# Mutating a helical minibinder against an Imm26 family immunity protein

The target, an Imm26 family immunity protein from Gammaproteobacteria: MKPLIKPEPGDLFYIPALNISDVNGFVLARYIEFIKPNLGYLIEVFDHFYTEPPEKKSDVDMSDRLFRPIFCSMRFSDIPKWKILFSDLDYDKSKSGYERISFAFDGSIWIGGVSKKVKSEQLINIEPSICWRMDHIVFRTIAHLKGLVQKK

The starting binder, 72 residues long: QFKFLKKFLKGLDESIRQFFKEVIENIEDMSPKKQIKILATLLKQLAKYSDPDEKKKIKKVIKAIEEELKRF

Here is the predicted structure of the unmutated complex.
């Protein structure tokens, strides 16, 4: 059985992608936190496109997200496809603005780990609380890099 | 709209399906040839990272889309 790689909050990993010109490369994502009990791994995906892996963490551009944060499944079957490039022992989720990250549930909004009931009109422009598969995240990433969906 | 694409979309969770539909809607005003090239490119990348059963389904959709390209 292959040894397991367990991500830690602040770990940067790559997502393979194509840019608008169909050049092969990747973007970077940061693991923020595992959200108990059933929401999964909260991640953020940055918009800088790379054709070569950055050699050191200081070369990483984390200034802007490609799209708003999502939950994803980091199942063992998915981890070998994605490489953890850097770790950040001093990472705290406040670096990712965790307190402002929002998700829509049925009749509720989740903001930074706190849920409250809201009217459905208040959920229209909020990220749905679904757990994304790694293959679908690649599709979403490419769609954004190609300008095929609205940045949110 | 391609019949195989509709069948593929029905197999997706509701929220993921809505994202795929947004992509399809945003390319609807492009030429048919450009729509086909974009869809084939996106689906090839999806298939690359999909499990074997889903990869097989996606490859059938790609093949059907590329046959439509021969008409242009």
């Amino acid at each position: 059985m292959k040894p397991l790689i367990k991500p830690e909050p602040g770990d940067l990993f790559y997502i393979p992608a194509l840019n608008i010109s169909d050049v092969n490369g990747f973007v970077l994502a940061r693991y923020i936190e595992f959200i108990k009990p059933n929401l999964g791994y909260l991640i953020e995906v940055f918009d800088h496109f790379y054709t070569e892996p950055p050699e050191k963490k200081s070369d990483v551009d984390m200034s802007d997200r490609l799209f708003r944060p999502i939950f994803c499944s980091m199942r063992f079957s998915d981890i070998p496809k994605w490489k953890i490039l850097f770790s950040d022992l001093d990472y705290d989720k406040s670096k990712s603005g965790y307190e402002r990250i929002s998700f829509a549930f049925d009749g509720s909004i989740w903001i930074g780990g706190v849920s409250k009931k809201v009217k459905s009109e208040q959920l229209i422009n909020i990220e749905p609380s679904i757990c994304w598969r790694m293959d679908h995240i690649v599709f979403r990433t490419i769609a954004h890099l190609k300008g095929l969906v609205q940045k949110k | 709209q391609f019949k195989f694409l509709k069948k593929f979309l029905k197999g997706l969770d509701e929220s993921i399906r809505q994202f795929f539909k947004e992509v399809i809607e945003n390319i609807e005003d492009m030429s048919p040839k450009k729509q086909i090239k974009i869809l084939a490119t996106l689906l090839k990348q999806l298939a690359k990272y999909s499990d074997p059963d889903e990869k097989k389904k996606i490859k059938k959709v790609i093949k059907a889309i590329e046959e439509e390209l021969k008409r242009f």

The site centred on a target helix bearing Asp135, His136, Val138, Phe139, Arg140 and Ile142. Around it lay loops carrying Ile130, Trp132, Arg133 and Leu148 to Gln150, and the target's strand residues Pro16 and Leu18. The binder faced it mainly with helices 2 and 3.

Every structure and outcome here was computed from models of the interface, and none was measured. Each variant was made from, and compared with, the best design so far, called the working design. Mutations are always in the binder, and residues numbered above 72 are always the target's.

## Phe19Met + Asn26Lys

In helix 2, Phe19 touched Trp132, Phe139, Arg140, Ala143, His144 and Val149, while Asn26 hydrogen-bonded to the Leu148 backbone. The variant was predicted to bind better and became the working design. Met19 kept only Phe139, Arg140 and Val149, and Lys26 lay against Leu148 without the hydrogen bond. Flexible methionine may have fitted more comfortably than a rigid ring, but the thinner contacts do not explain the gain.

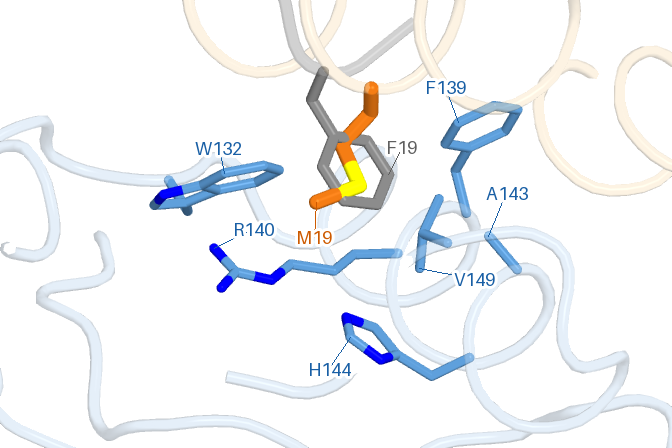
Phe19Met near Trp132, Phe139, Arg140 and Val149, with the old side chain gray, the new one orange and target residues blue. Only one of the repeated predictions is pictured each time, with dashes for its possible hydrogen bonds; the text goes by what most predictions agree on, which may be fewer bonds.

## Phe20Met + Val23Phe

Phe20 rested on Phe139, and Val23, a turn along, on Leu148. This pair ranked far lower, and no reliable placement of the binder emerged. Losing one ring or crowding in another could have disrupted the hydrophobic packing.

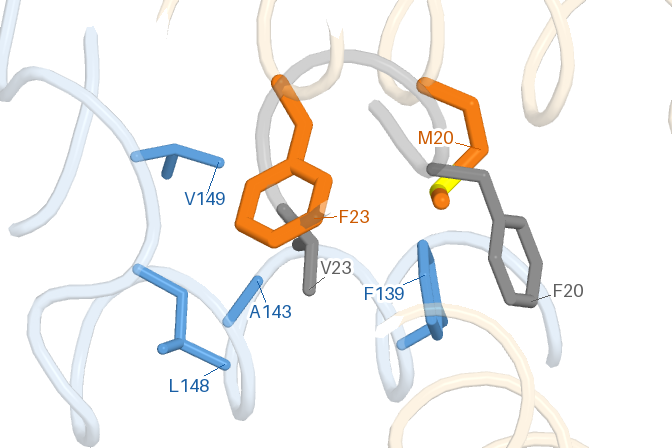
Val23Phe and Phe20Met with Phe139, Ala143, Leu148 and Val149.

## Asp13Ala + Tyr49Glu

Loop residue Asp13 grazed Arg133 and His136, while Tyr49 in helix 3 covered the target's Pro16, Lys81, Asp135 and Val138. The prediction put this variant far behind. The binder shifted, and neither new residue held a contact. Glutamate probably made a poor substitute for a broad ring beside acidic Asp135.

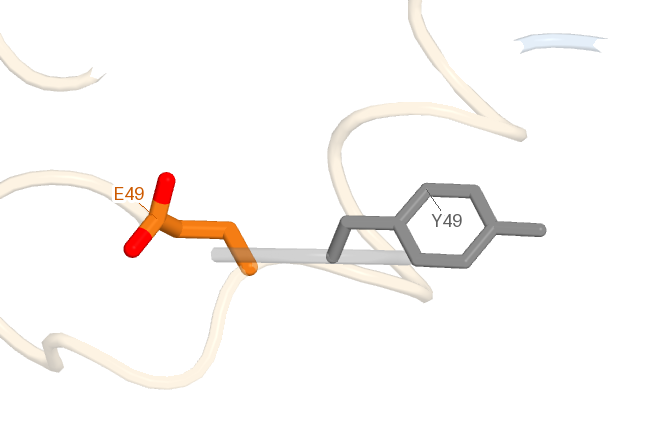
Tyr49Glu, with the old binder superimposed on the new pose and no target residue near enough to draw.

## Val23Leu + Glu54Gln

Val23 touched Leu148, and Glu54 in helix 4 now only brushed Arg133. A much weaker binder was expected. Leu23 still met Leu148, but Glu22 lost Val149 and Gln150, and Tyr49 lost Lys81. The larger leucine may have displaced its neighbours, though removing a charge near Arg133 could also have mattered.

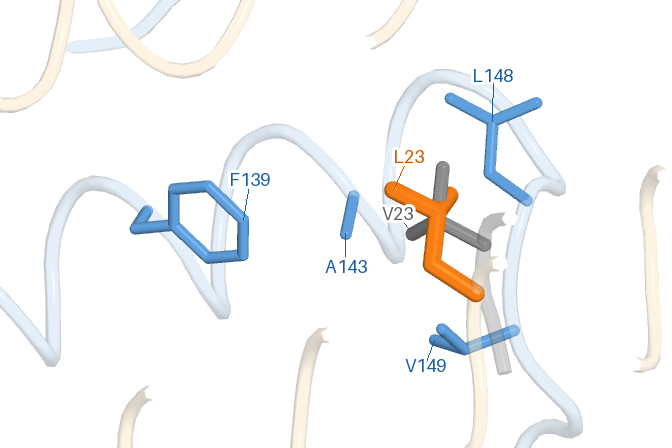
Val23Leu among Phe139, Ala143, Leu148 and Val149.

## Arg17Lys + Leu43Phe

Neither Arg17 in helix 2 nor Leu43 in helix 3 had a steady target contact. The variant was predicted to bind far worse. Both replacements also stayed off the target, while Glu22 traded its Gln150 hydrogen bond for a salt bridge with Lys152. Altered packing within the binder is a possible cause that these contacts cannot establish.

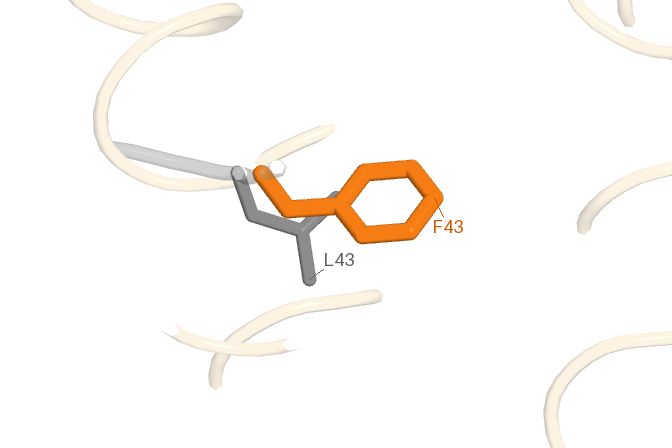
Leu43Phe, with no target residue close enough to show.

## Glu22Lys + Leu42Val

Glu22 lay against Val149 and hydrogen-bonded to the Gln150 backbone, and Leu42 in helix 3 touched Phe139 and Ile142. The pair came out far behind in the prediction, with no trustworthy pose. Lysine cannot accept a hydrogen bond as glutamate does, and valine has less reach than leucine, so either might have been responsible.

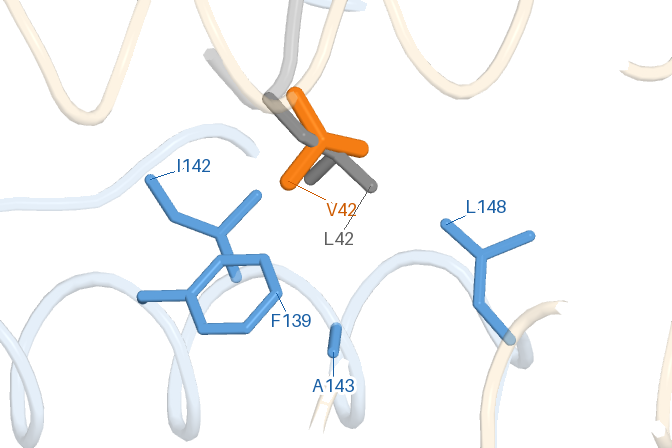
Leu42Val with Phe139, Ile142, Ala143 and Leu148.

## Ser15Lys + Val23Ala

Ser15 in helix 2 sat against Ile130 and Trp132, and Val23 against Leu148. This variant ranked lower. Lys15 added a hydrogen bond to His136, and Ala23 made a backbone one with Leu148. However, Leu42 lost Ile142, and both Leu46 and Ser50 lost Asp135, suggesting that helix 2 gained contacts at the expense of helix 3 and its following loop.

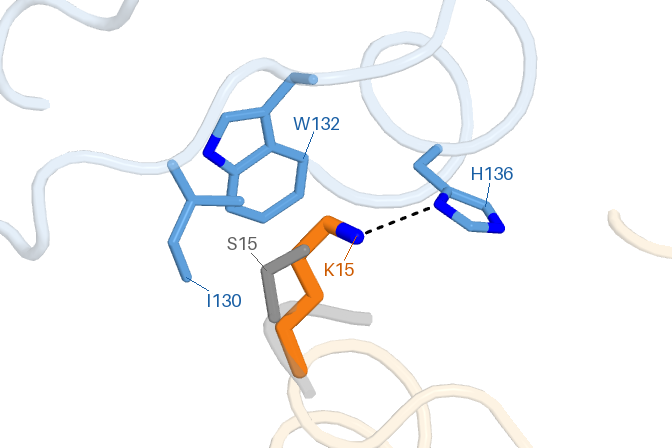
Ser15Lys beside Ile130, Trp132 and His136.

## Ile16Ala + Glu54Asp

The binder's Ile16 bridged His136 and Phe139, while Glu54 skimmed Arg133. Predicted binding was far worse. Ala16 no longer reached Phe139, and Asp54 formed a salt bridge with Arg133 but came close to Asp135. Lost packing and like-charge repulsion may have outweighed the new ion pair.

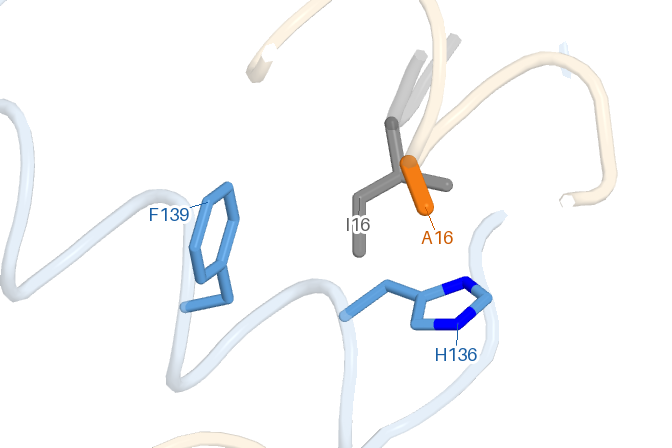
Ile16Ala next to His136 and Phe139.

## Ile38Met + Leu46Phe

In helix 3, Ile38 scarcely reached Leu148, and Leu46 touched Asp135. The variant was expected to be a much weaker binder. Met38 met Lys146 and Leu148, and Phe46 spread across Asp135, His136 and Phe139. More contact was therefore no guarantee of a better fit, perhaps because the rigid ring was awkward here.

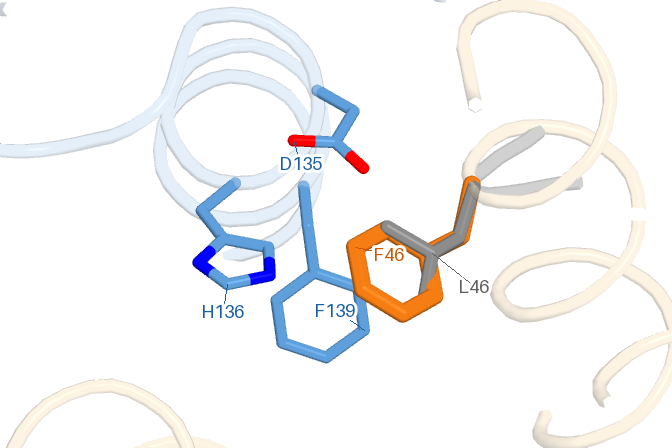
Leu46Phe facing Asp135, His136 and Phe139.

## Ile16Tyr + Phe20Met

Ile16 and Phe20 both leaned on Phe139, and Ile16 also touched His136. Together these mutations ranked far lower. Met20 retained Phe139, but Tyr16 kept only His136. Like alanine before it, tyrosine seemed unable to reproduce isoleucine's fit, although Met20 may have shared the blame.

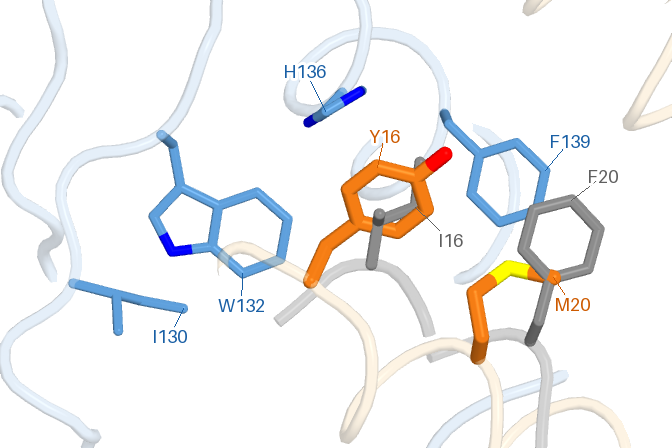
Ile16Tyr and Phe20Met with Ile130, Trp132, His136 and Phe139.

## Ser15Ala + Phe20Arg

Ser15 met Ile130 and Trp132, and Phe20 met Phe139. The variant fell far behind in the prediction. Ala15 only grazed its partners, and Arg20 made no lasting contact. A charged side chain was probably ill suited to replacing ring-on-ring packing.

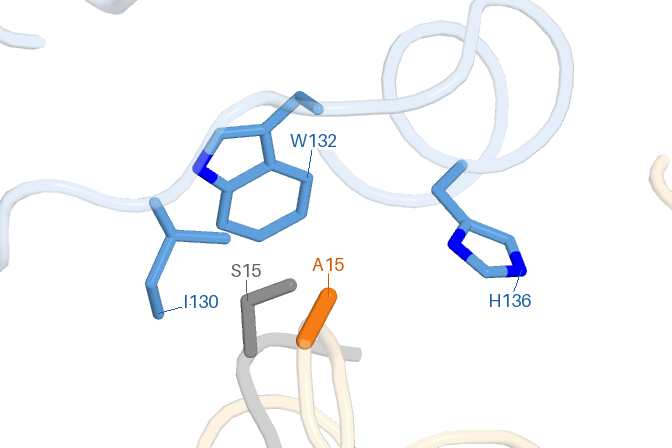
Ser15Ala near Ile130, Trp132 and His136.

## Glu22Arg + Val23Gln

Glu22 and Val23 held the target loop running from Leu148 to Gln150. Their replacement was predicted to bind far worse, and the pose was too uncertain to interpret. Reversing a charge and making a hydrophobic neighbour polar plausibly undid this edge of the interface.

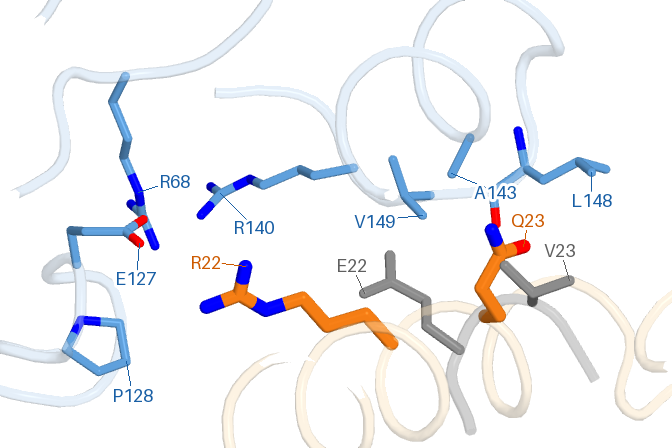
Glu22Arg and Val23Gln with Glu127, Arg140, Leu148 and Val149.

## Ser15Ala + Lys26Val

Ser15 touched Ile130 and Trp132, while Lys26 lay along Leu148. The result ranked lower. Ala15 kept only Trp132, Val26 stayed on Leu148, and Glu22 lost its hydrogen bond. The drop was smaller than when Ser15Ala accompanied Phe20Arg, hinting that the arginine had been costly.

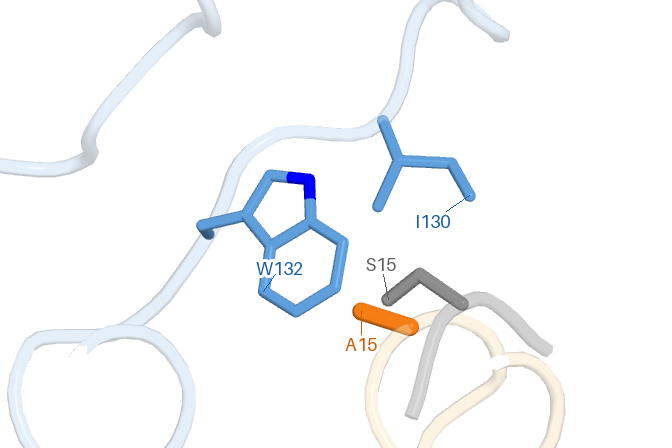
Ser15Ala beside Ile130 and Trp132.

## Gln45Met + Tyr49Ser

Gln45 in helix 3 contacted the target's Leu18 and Ile142, and Tyr49 spanned the target's Pro16, Lys81, Asp135 and Val138. A far weaker binder was expected, and no dependable pose was found. Serine was probably too small to cover the tyrosine's patch, though the methionine's share is unknown.

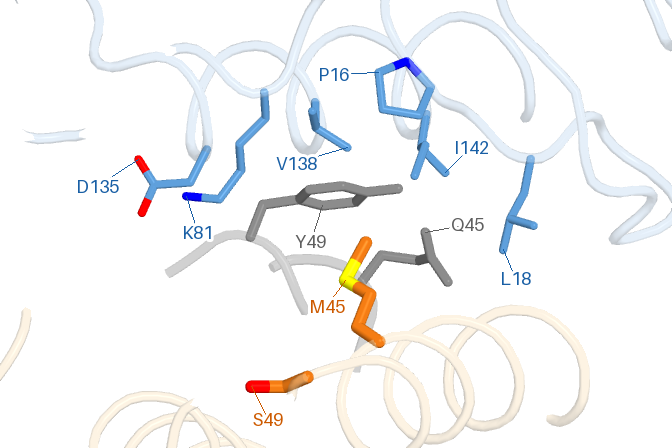
Tyr49Ser and Gln45Met, superimposed on the earlier design's pose, with the target's Pro16, Leu18, Lys81, Asp135, Val138 and Ile142.

## Glu14Asp + Glu22Tyr

Glu14 in helix 2 had no regular partner, whereas Glu22 engaged Val149 and the Gln150 backbone. The prediction placed this pair far behind. Asp14 brushed Ile130, and Tyr22 hydrogen-bonded to Glu127 while touching Val149 and Lys152. Meanwhile Val23 lost Leu148 and Leu42 lost Ile142, so peripheral gains apparently came at the cost of central packing.

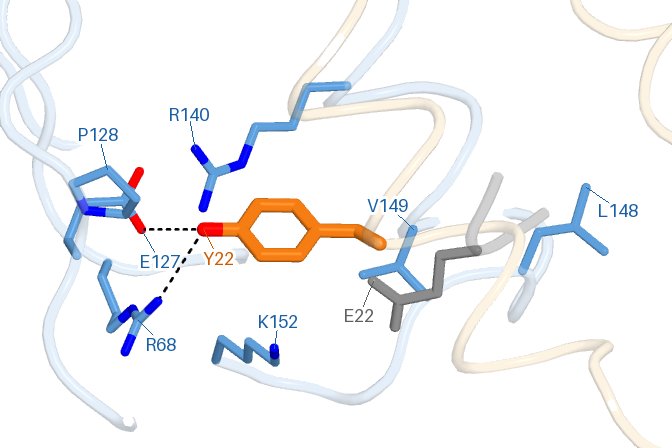
Glu22Tyr among Glu127, Arg140, Val149 and Lys152.

## Lys10Glu + Leu46Met

Lys10 in helix 1 made no steady contact, and Leu46 touched only Asp135. This variant came out ahead in the prediction and became the working design. Met46 reached both Asp135 and Phe139, Ile16 and Met19 regained Trp132, and Val23 picked up Phe139. Methionine may have adapted where phenylalanine could not. Glu10 stayed off the target, but its charge might also have contributed.

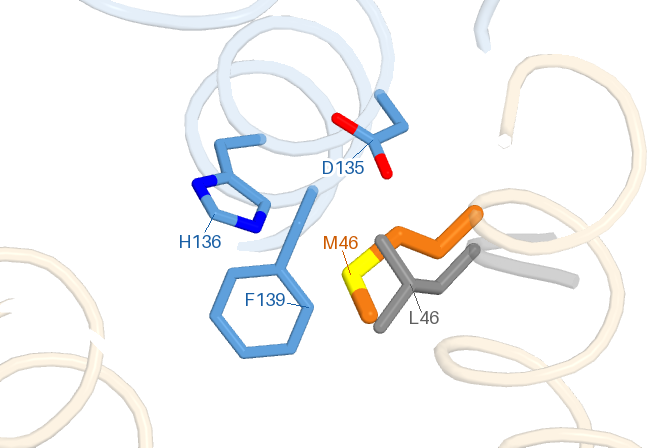
Leu46Met facing Asp135, His136 and Phe139.

## Tyr49Phe + Asp51Phe

Tyr49 still covered its patch, and loop residue Asp51 now rested on Phe76. The variant was predicted to bind worse. Phe49 kept most of the patch but exchanged Lys81 for Met134, while Phe51 left Phe76 and only skimmed Arg75, Ser77 and Asp78. Keeping a ring at 49 may explain why the loss was milder than with glutamate or serine.

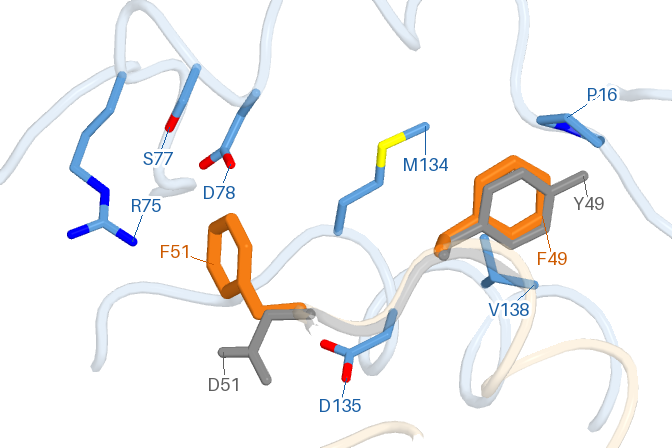
Tyr49Phe and Asp51Phe with the target's Pro16, Arg75, Ser77, Asp78, Met134, Asp135 and Val138.

## Ile16Arg + Lys26Ile

Ile16 touched Trp132, His136 and Phe139, and Lys26 touched Leu148. The pair ranked lower. Arg16 hydrogen-bonded to His136 and the Cys131 backbone but left Phe139. Ile26 added Val149, while Glu22 lost both its partners. The new polar contacts apparently did not repay those losses.

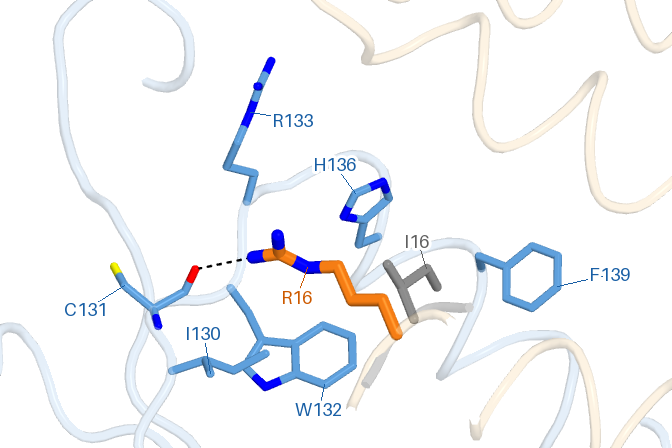
Ile16Arg among Ile130, Cys131, Trp132, His136 and Phe139.

## What this target wants from a binder

The best design carried Lys10Glu + Phe19Met + Asn26Lys + Leu46Met. It was predicted to bind far better than the start, with a confidently modelled interface.

Its sequence: QFKFLKKFLEGLDESIRQMFKEVIEKIEDMSPKKQIKILATLLKQMAKYSDPDEKKKIKKVIKAIEEELKRF

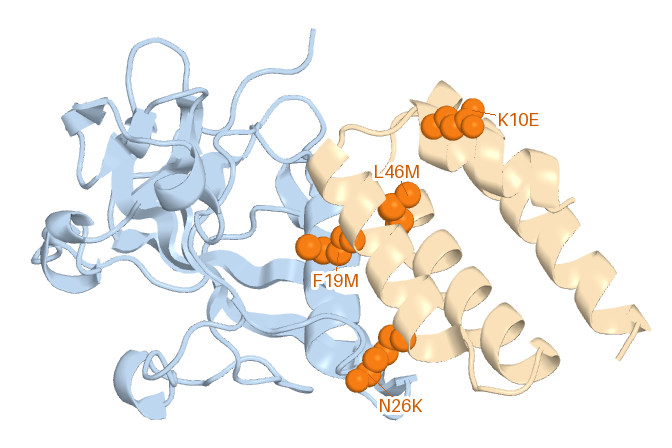
The whole final complex, with the target pale blue, the binder pale orange and side chains that differ from the start as orange spheres.

Because mutations came in pairs, preferences at single positions remain inferences. The predictions favored a hydrophobic cluster around the target's Phe139, built from the binder's Ile16, Met19, Phe20, Val23, Leu42 and Met46. Shape seemed to count more than bulk: flexible methionine suited 19 and 46, whereas 20 did best with its ring, 16 with isoleucine and 23 with compact valine.

Around that cluster, they favored tyrosine at 49 over the Asp135 and Val138 patch, small polar Ser15 beside Trp132, and Glu22 and Lys26 along the loop from Leu148 to Gln150. The binder's Gln45 against Ile142 and Ser50 hydrogen-bonded to Asp135 completed the rim.

The predictions disfavored charged or polar replacements in the cluster, new aromatic rings at 16, 23 or 46, positive charge at 22 and loss of the ring at 49. They also argued against trading central packing for extra hydrogen bonds or salt bridges at the edge.